Mutational analysis of a nanobody designed against an AraC family regulator

The starting design was a 114-residue nanobody modelled against a largely helical site on a bacterial AraC family transcriptional regulator. All structures and binding outcomes described here were computed, and none came from an experiment.

Target sequence: MREGGHRFERVRDYLHDNYMHPVTLDELARVASLSPWHFQRQFKAHFHVTPHQMLMAIRLWRAKAFLTLGMPAADVAAATGLTDQSHLTRAFTHRYGITPVRYQKQVYPR

Starting nanobody sequence: QVQLVESGGGLVQAEGSLRLSCLVSGDTSSLYALGWYRQAPGKQREFVARIYLDGVKRYADSVRGRFTISKDNSKKTLYLQMGSLQPEDTAVYYCRLRSRGDYWGQGTQVTVSS

The predicted pose of the binder on its target:
């Protein structure tokens, strides 16, 4: 197993555990045991996305799951660490091509 | 208030199997995920497996293919089926519940002899 790959897998696991809260670059760099500057560059080299892009992808992925389970869109924003329902709507629509409310109507019949 | 109680730990020979249980009690209405972590002597606590509210599962690379996380909602119990156990799997295993809060069990010892 490669040493560098393991540290970035730990960061990905950390993001999956903590996406619902504010997450700073400094704390992710500490998880990787790197300076913030080295962390950002090496993370992107490893995953081909920035730490922020990965965090947002995880947040929106979980948002979609919560909507499917019937959670109201206002609560979904809070549960996924997005600022508010407007932020959720813009980011979700950009990623999935449909608003959270419209998506929910398609997949949650009530 | 959420409480998590692990059980099922013990001594097992290498290549053996063991099933851990975690009984979840209290208010789980805002549950986001349940998971297993472990900590070997002198090491940091590390992620093992997670199951999300919608049933999606993730595993640490070191256990993928050998461990299976599952849950039984009627029994309010989270499971970790551990197969092909190796001495490196020796650790205290902790159950974790993520919601708006962050809850941990007390841990159960797993010891794998060579």
């Amino acid at each position: 197993m490669r040493e560098g790959g393991h540290r970035f897998e730990r960061v990905r696991d950390y993001l999956h555990d903590n996406y619902m809260h504010p997450v700073t670059l400094d704390e992710l760099a500490r998880v990787a045991s790197l300076s913030p500057w080295h962390f950002q560059r090496q993370f992107k080299a490893h995953f081909h996305v920035t730490p922020h892009q990965m965090l947002m992808a995880i947040r929106l992925w979980r948002a979609k799951a919560f909507l499917t389970l019937g959670m109201p869109a206002a609560d979904v924003a809070a549960a996924t660490g997005l600022t508010d329902q407007s932020h959720l709507t813009r980011a979700f629509t950009h990623r999935y091509g449909i608003t959270p409310v419209r998506y929910q109507k398609q997949v949650y019949p009530r | 208030q959420v409480q998590l109680v692990e059980s099922g730990g013990g001594l097992v020979q290498a290549e053996g199997s063991l099933r851990l249980s975690c009984l979840v009690s209290g208010d789980t209405s805002s549950l986001y995920a349940l998971g297993w972590y472990r900590q070997a002597p002198g090491k940091q606590r590390e992620f093992v497996a997670r199951i999300y509210l919608d049933g999606v599962k993730r595993y640490a690379d070191s256990v993928r293919g050998r461990f299976t996380i599952s849950k039984d909602n009627s029994k309010k119990t989270l499971y970790l089926q551990m197969g092909s156990l190796q001495p490196e799997d020796t650790a205290v295993y902790y159950c974790r519940l993520r919601s708006r809060g962050d809850y941990w069990g007390q841990g159960t010892q797993v010891t794998v002899s060579s």

Residues are numbered sequentially along each chain, not by an antibody scheme. The nanobody's Arg50 (CDR2), Arg96 and Arg98 (CDR3) and Tyr37 (framework) converged on target Asp17. Its CDR2 lay across target His16, Trp61, Arg62, Phe66 and Leu69, while Tyr32 in CDR1 rested on target Met20, Phe66 and Ala79. Each candidate was made from, and compared with, the best design so far, termed the incumbent.

Candidate 1. Mutating Tyr32 to Glu and Asp54 to Asn was predicted to impair binding severely, and no reliable pose emerged. Nanobody Tyr32 had covered a nonpolar patch, and Asp54 in CDR2 had formed a salt bridge with target Arg62. Placing a charge on that patch or neutralizing the bridge could each have been costly. The starting design remained the incumbent.

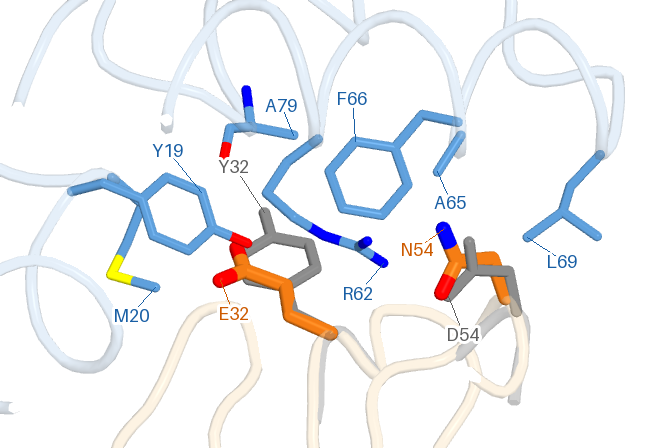
Tyr32 to Glu and Asp54 to Asn laid onto the earlier pose near target Met20, Arg62 and Phe66, with old side chains gray, new ones orange and target residues blue. In every panel, a dashed line is a polar contact in that particular model; some don't hold up in repeat predictions, and the text doesn't count them.

Candidate 2. With Leu53 to Arg and Arg100 to Lys, predicted binding was reduced. Nanobody Leu53 had packed against target Phe66 and Leu69, whereas arginine only grazed these and Met71. In CDR3, either residue at position 100 merely brushed target His21. Poorer nonpolar packing at 53 was the likelier cause, and neither mutation was kept.

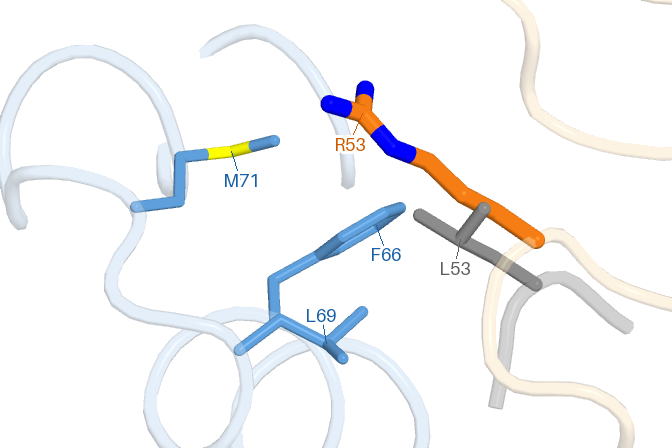
Leu53 to Arg beside target Phe66, Leu69 and Met71.

Candidate 3. The pairing of Tyr52 to Phe with Leu53 to Val was computed to be highly unfavorable and was discarded. No dependable pose was found. Phenylalanine lacked the hydroxyl with which Tyr52 presumably hydrogen-bonded to target His16, and valine offered less reach toward target Phe66 and Leu69.

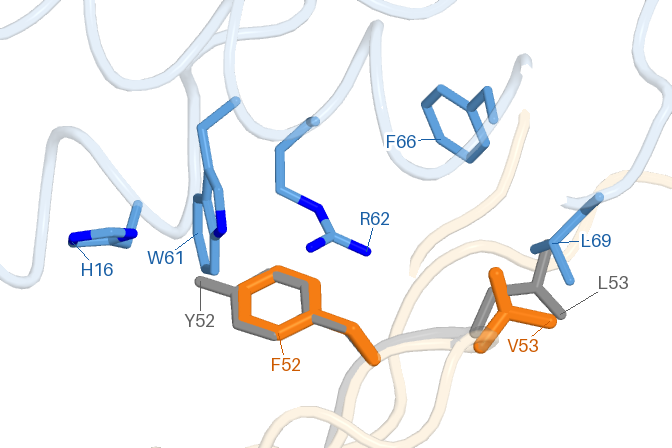
Tyr52 to Phe and Leu53 to Val laid onto the earlier pose near target His16, Trp61, Phe66 and Leu69.

Candidate 4. Predicted affinity fell sharply with Tyr32 to Ala and Arg98 to Tyr, leaving the pose uncertain and the incumbent in place. Alanine removed the ring that had covered target Met20, Phe66 and Ala79. Arg98 had hydrogen-bonded to target Asn18 and the Asp17 backbone. The two effects could not be separated.

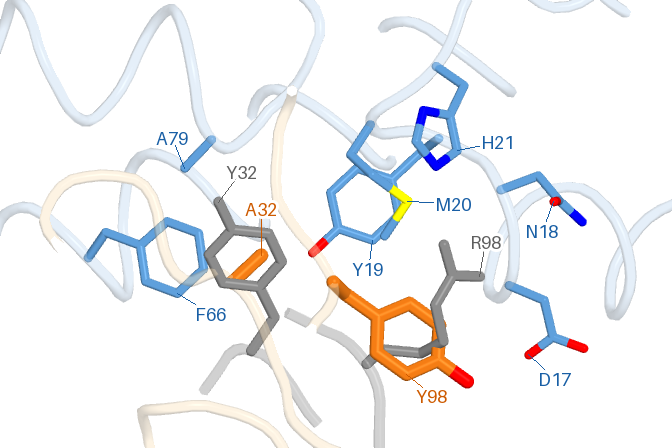
Tyr32 to Ala and Arg98 to Tyr near target Asp17, Asn18, Met20 and Phe66.

Candidate 5. Leu53 to His together with Asp54 to Thr was expected to hurt considerably and was not retained. The complex could not be modelled with confidence. Histidine brought polarity toward target Phe66 and Leu69, while threonine lacked the charge to pair with target Arg62. As in candidate 1, removal of that charge may have contributed.

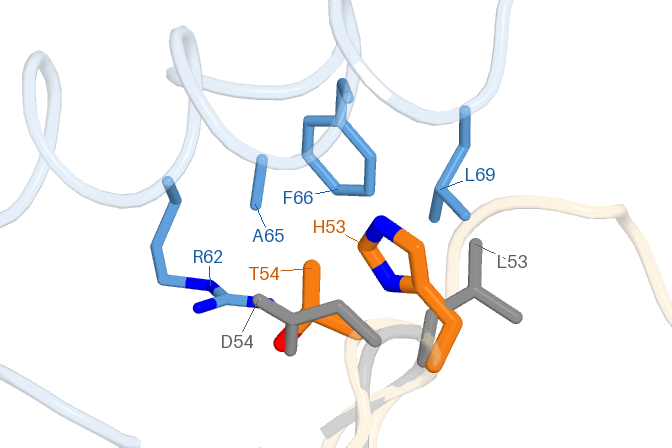
Leu53 to His and Asp54 to Thr laid onto the earlier pose near target Arg62, Phe66 and Leu69.

Candidate 6. Tyr52 to Phe alone greatly reduced predicted binding, gave no trustworthy pose and was rejected. Tyr52 had hydrogen-bonded to target His16 and packed against Trp61 and Arg62. Because phenylalanine preserved the ring, the result pointed to the hydroxyl as important. This loss could by itself have accounted for candidate 3.

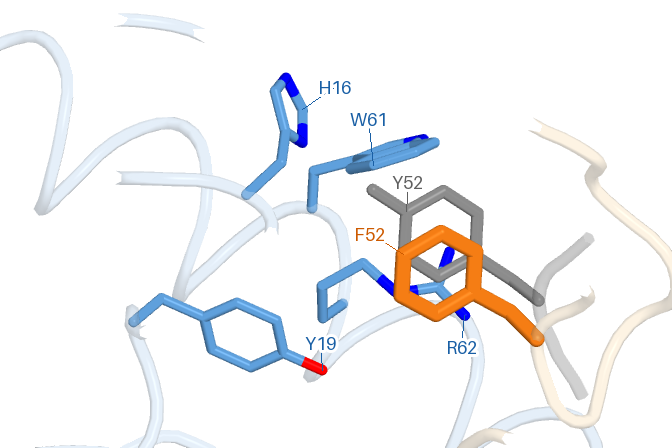
Tyr52 to Phe among target His16, Tyr19, Trp61 and Arg62.

Candidate 7. Ser30 to Leu with Leu53 to Ile was predicted to improve binding, and this design became the incumbent. In CDR1, Ser30 had made no lasting contact, whereas leucine lightly touched target Phe66, Met71 and Ala79. Ile53 met target Phe66 and Leu69 more loosely than leucine had. Nanobody Tyr32 gained a hydrogen bond to the target's Ala79 backbone, and Arg98 lost its bond to target Asn18. Wider coverage of the nonpolar patch may have helped, but neither mutation was tested alone.

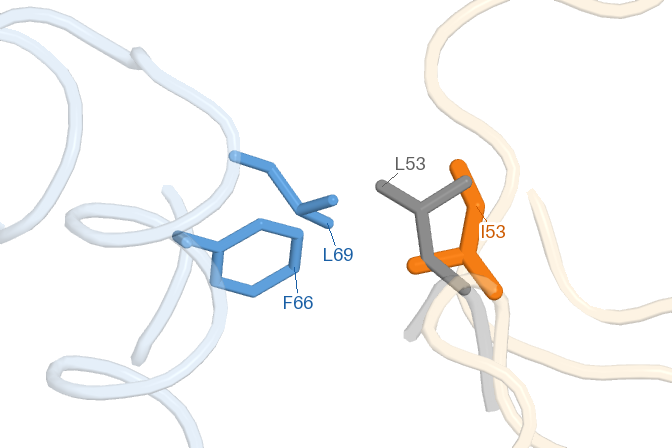
Leu53 to Ile beside target Phe66 and Leu69.

Candidate 8. When Tyr32 was mutated to Trp and Ala33 to Phe, predicted affinity rose, and both were carried forward. Trp32 kept the packing on target Met20, Phe66 and Ala79 without the backbone hydrogen bond. Ala33 had made no steady contact, but Phe33 skimmed target His16, Asp17, Tyr19 and Met20. Nanobody Tyr37 now packed on target Asp17, Arg58 hydrogen-bonded to target His16, and Arg98 exchanged its bond to the Asp17 backbone for packing on target Met20. Together, the larger rings plausibly filled the interface more fully.

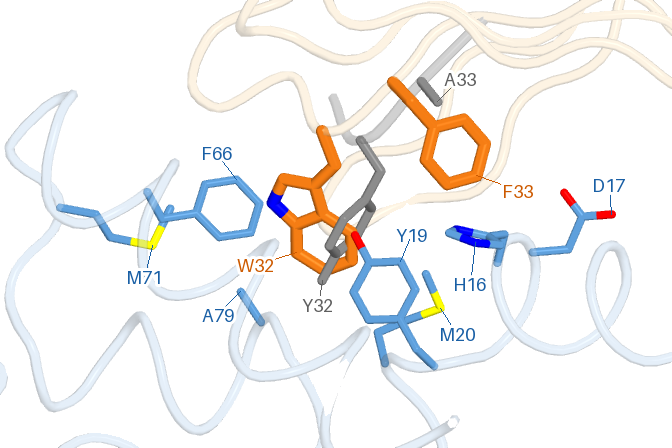
Tyr32 to Trp and Ala33 to Phe near target His16, Tyr19, Met20, Phe66 and Ala79.

Candidate 9. Tyr52 to Leu combined with Arg98 to Glu was computed to be strongly unfavorable, so the incumbent stood. The pose shifted: Leu52 lay on target Phe66 instead of His16, Trp61 and Arg62, and Glu98 hydrogen-bonded to target His21 instead of packing on Met20. Nanobody Trp32 slid from target Met20 and Phe66 toward Met71, Asp75 and Ala78, and Tyr37 lost its bond to target Asp17. The new contacts apparently did not compensate.

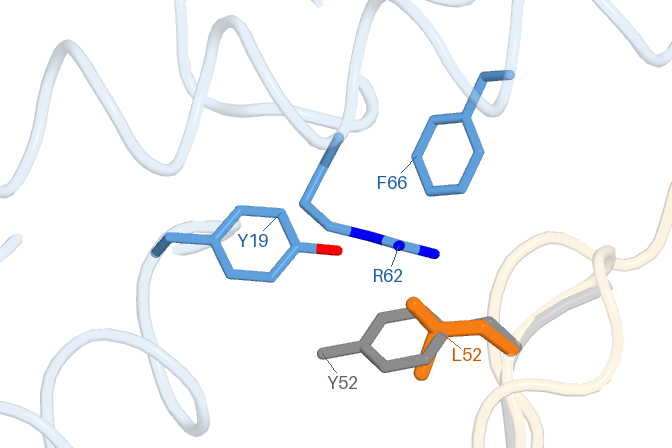
Tyr52 to Leu near target Tyr19, Arg62 and Phe66, with the old binder laid onto the new pose.

Candidate 10. Arg58 to Glu was predicted to impair binding greatly and was dropped, with no credible pose obtained. This CDR2 arginine sat near the like-charged target Arg12, so an acid might have seemed suitable. However, it had also packed on and hydrogen-bonded to target His16, which probably mattered more. Glutamate may also have been repelled by target Asp13.

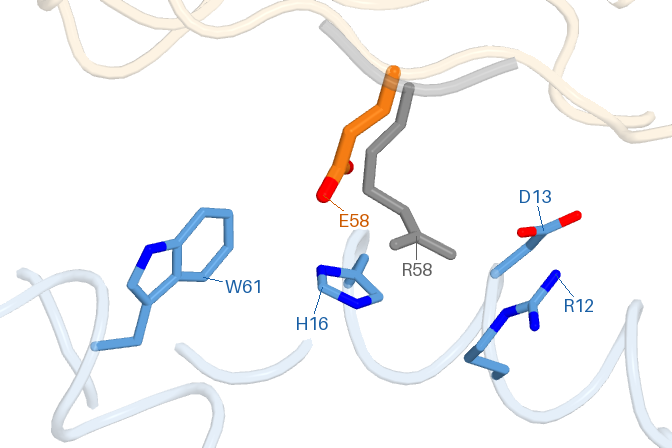
Arg58 to Glu near target Arg12, Asp13, His16 and Trp61.

Candidate 11. For Arg50 to Glu, predicted binding was much reduced, and the incumbent was unchanged. No pose was well supported. Arg50 had lain against target His16 and formed a salt bridge with Asp17, so the mutation presumably turned an attraction into a repulsion.

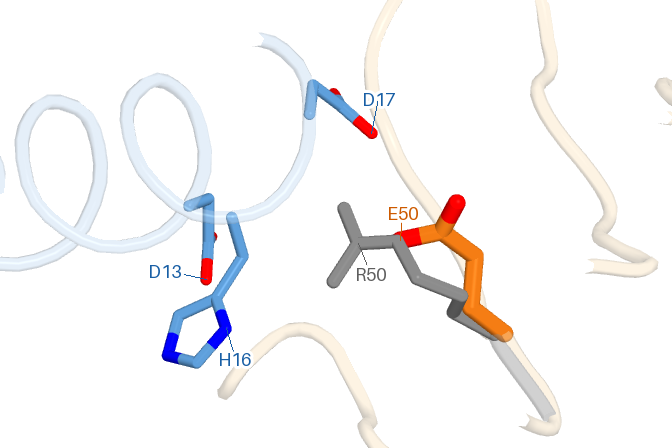
Arg50 to Glu laid onto the earlier pose near target Asp13, His16 and Asp17.

Candidate 12. Leu31 to Ala was computed to be favorable and gave a new incumbent. Neither side chain at this CDR1 position made sustained contact with the target, so the contacts did not explain the gain. An indirect effect on loop conformation was possible.

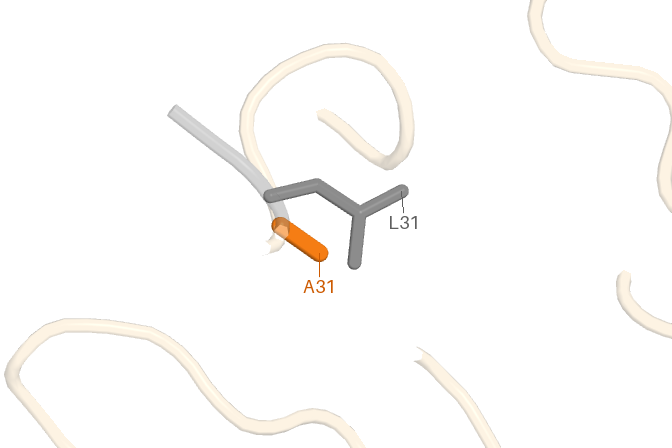
Leu31 to Ala, with no target residue close enough to be drawn.

Candidate 13. Predicted affinity fell steeply with Arg50 to Ser, which yielded no reliable pose and was set aside. Serine was neutral and too short to replace arginine's contacts with target His16 and Asp17. Repulsion therefore seemed only part of the explanation for candidate 11, since simply losing the arginine was also costly.

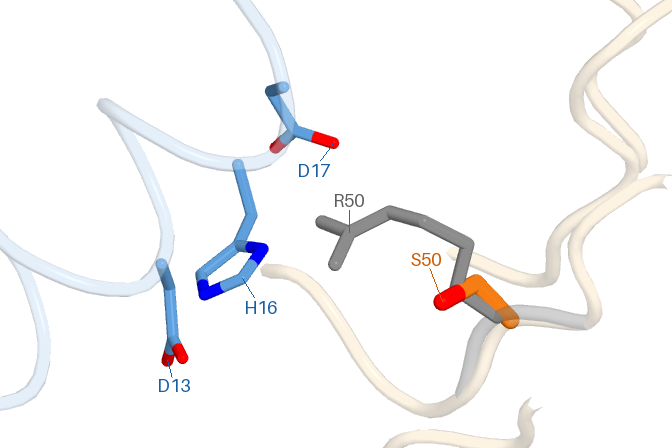
Arg50 to Ser laid onto the earlier pose near target Asp13, His16 and Asp17.

Candidate 14. Arg50 to Asn with Arg96 to Tyr was expected to hurt badly and was not adopted. The binding mode became uncertain. Both arginines had formed salt bridges with target Asp17, which neither neutral replacement could reproduce. Given the earlier results at position 50, the share due to Tyr96 was unknown.

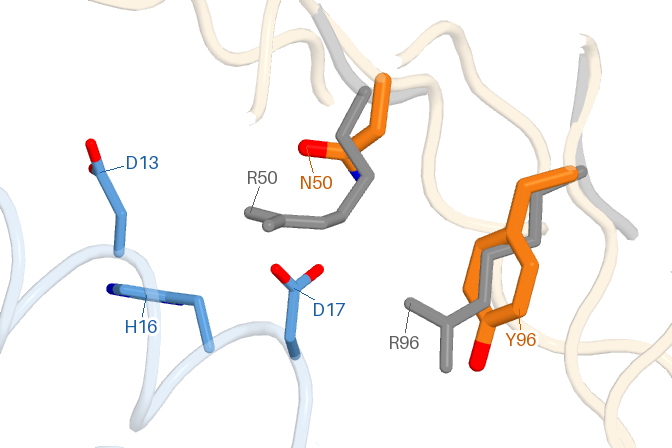
Arg50 to Asn and Arg96 to Tyr laid onto the earlier pose near target His16 and Asp17.

Candidate 15. Mutating Val56 to Gly and Arg58 to Gln markedly reduced predicted binding, and the incumbent was retained. No dependable pose was recovered. Glycine removed the CDR2 side chain that had rested on target Trp61. Glutamine eliminated the like charge near target Arg12, but may have covered His16 less well. Either change could have been responsible.

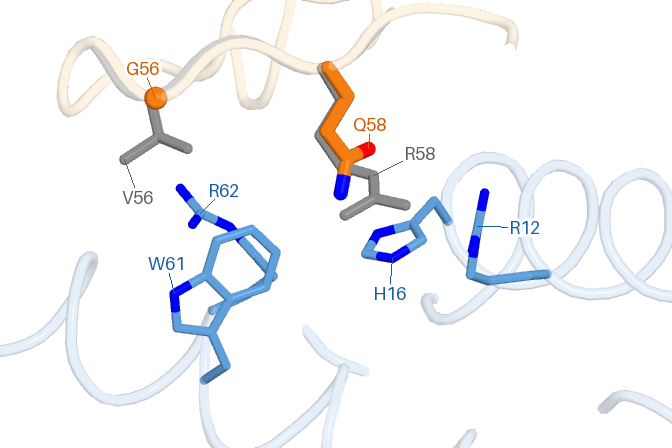
Val56 to Gly and Arg58 to Gln near target Arg12, His16 and Trp61.

Candidate 16. With Ile53 to Gln, predicted binding was essentially unchanged, and isoleucine was kept. Ile53 had by now settled against target Phe66 and Leu69. Glutamine maintained only the Leu69 contact, and nanobody Asp54 also came to pack there. Position 53 thus appeared to tolerate a neutral polar residue in this background.

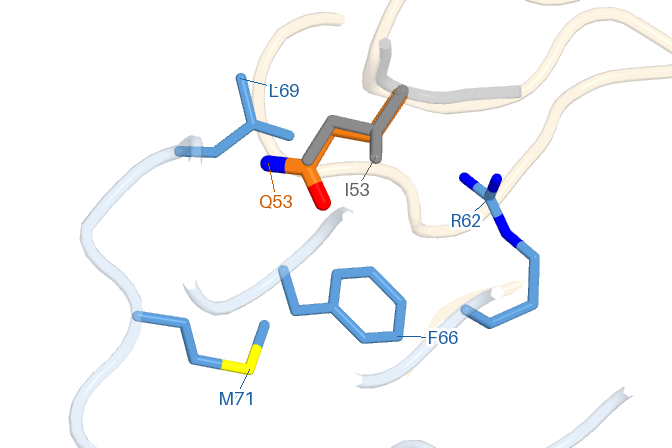
Ile53 to Gln near target Arg62, Phe66, Leu69 and Met71.

Candidate 17. Arg96 to Asn was predicted to impair binding substantially and was not kept. Arginine had formed a salt bridge with target Asp17, whereas the shorter, uncharged asparagine made no persistent target contact. The remaining Arg50 apparently could not make up for the loss.

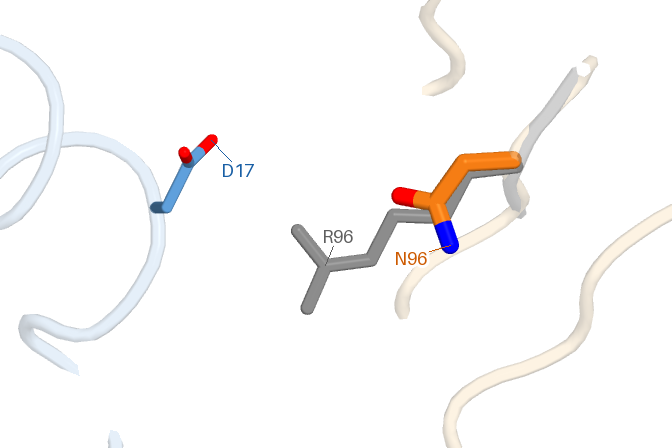
Arg96 to Asn beside target Asp17.

The best design overall was candidate 12, carrying Ser30 to Leu, Leu31 to Ala, Tyr32 to Trp, Ala33 to Phe and Leu53 to Ile. Its interface was modelled with confidence, and its predicted binding was greatly improved over the start.

Final nanobody sequence: QVQLVESGGGLVQAEGSLRLSCLVSGDTSLAWFLGWYRQAPGKQREFVARIYIDGVKRYADSVRGRFTISKDNSKKTLYLQMGSLQPEDTAVYYCRLRSRGDYWGQGTQVTVSS

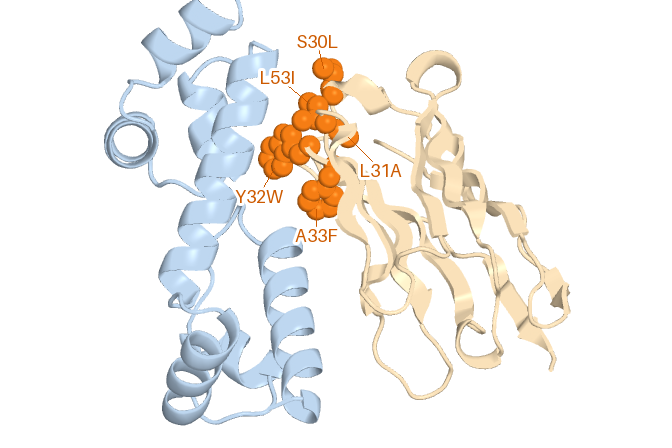
The final complex, with the target pale blue, the nanobody pale orange and side chains that differ from the start as orange spheres.

The predictions favored a binder that preserved a polar core around target His16 and Asp17. This meant arginines at nanobody positions 50 and 96 to pair with Asp17, a tyrosine at 52 to hydrogen-bond to His16, and an arginine at 58 lying against His16 despite the nearby target Arg12. Nanobody Asp54, facing target Arg62, and Val56, on target Trp61, also appeared worth keeping, although neither was mutated alone.

Around target Met20, Phe66 and Ala79, the predictions favored large nonpolar CDR1 side chains, with Trp32 and Phe33 introduced as a pair and Leu30 arriving alongside Ile53. Alanine was preferred to leucine at nanobody position 31, and position 53 accepted isoleucine or glutamine. The changes to avoid were losing the Tyr52 hydroxyl, removing the charge at 50 or 96, reversing it at 50 or 58 and, less certainly, placing a small or acidic residue at 32 or an arginine at 53.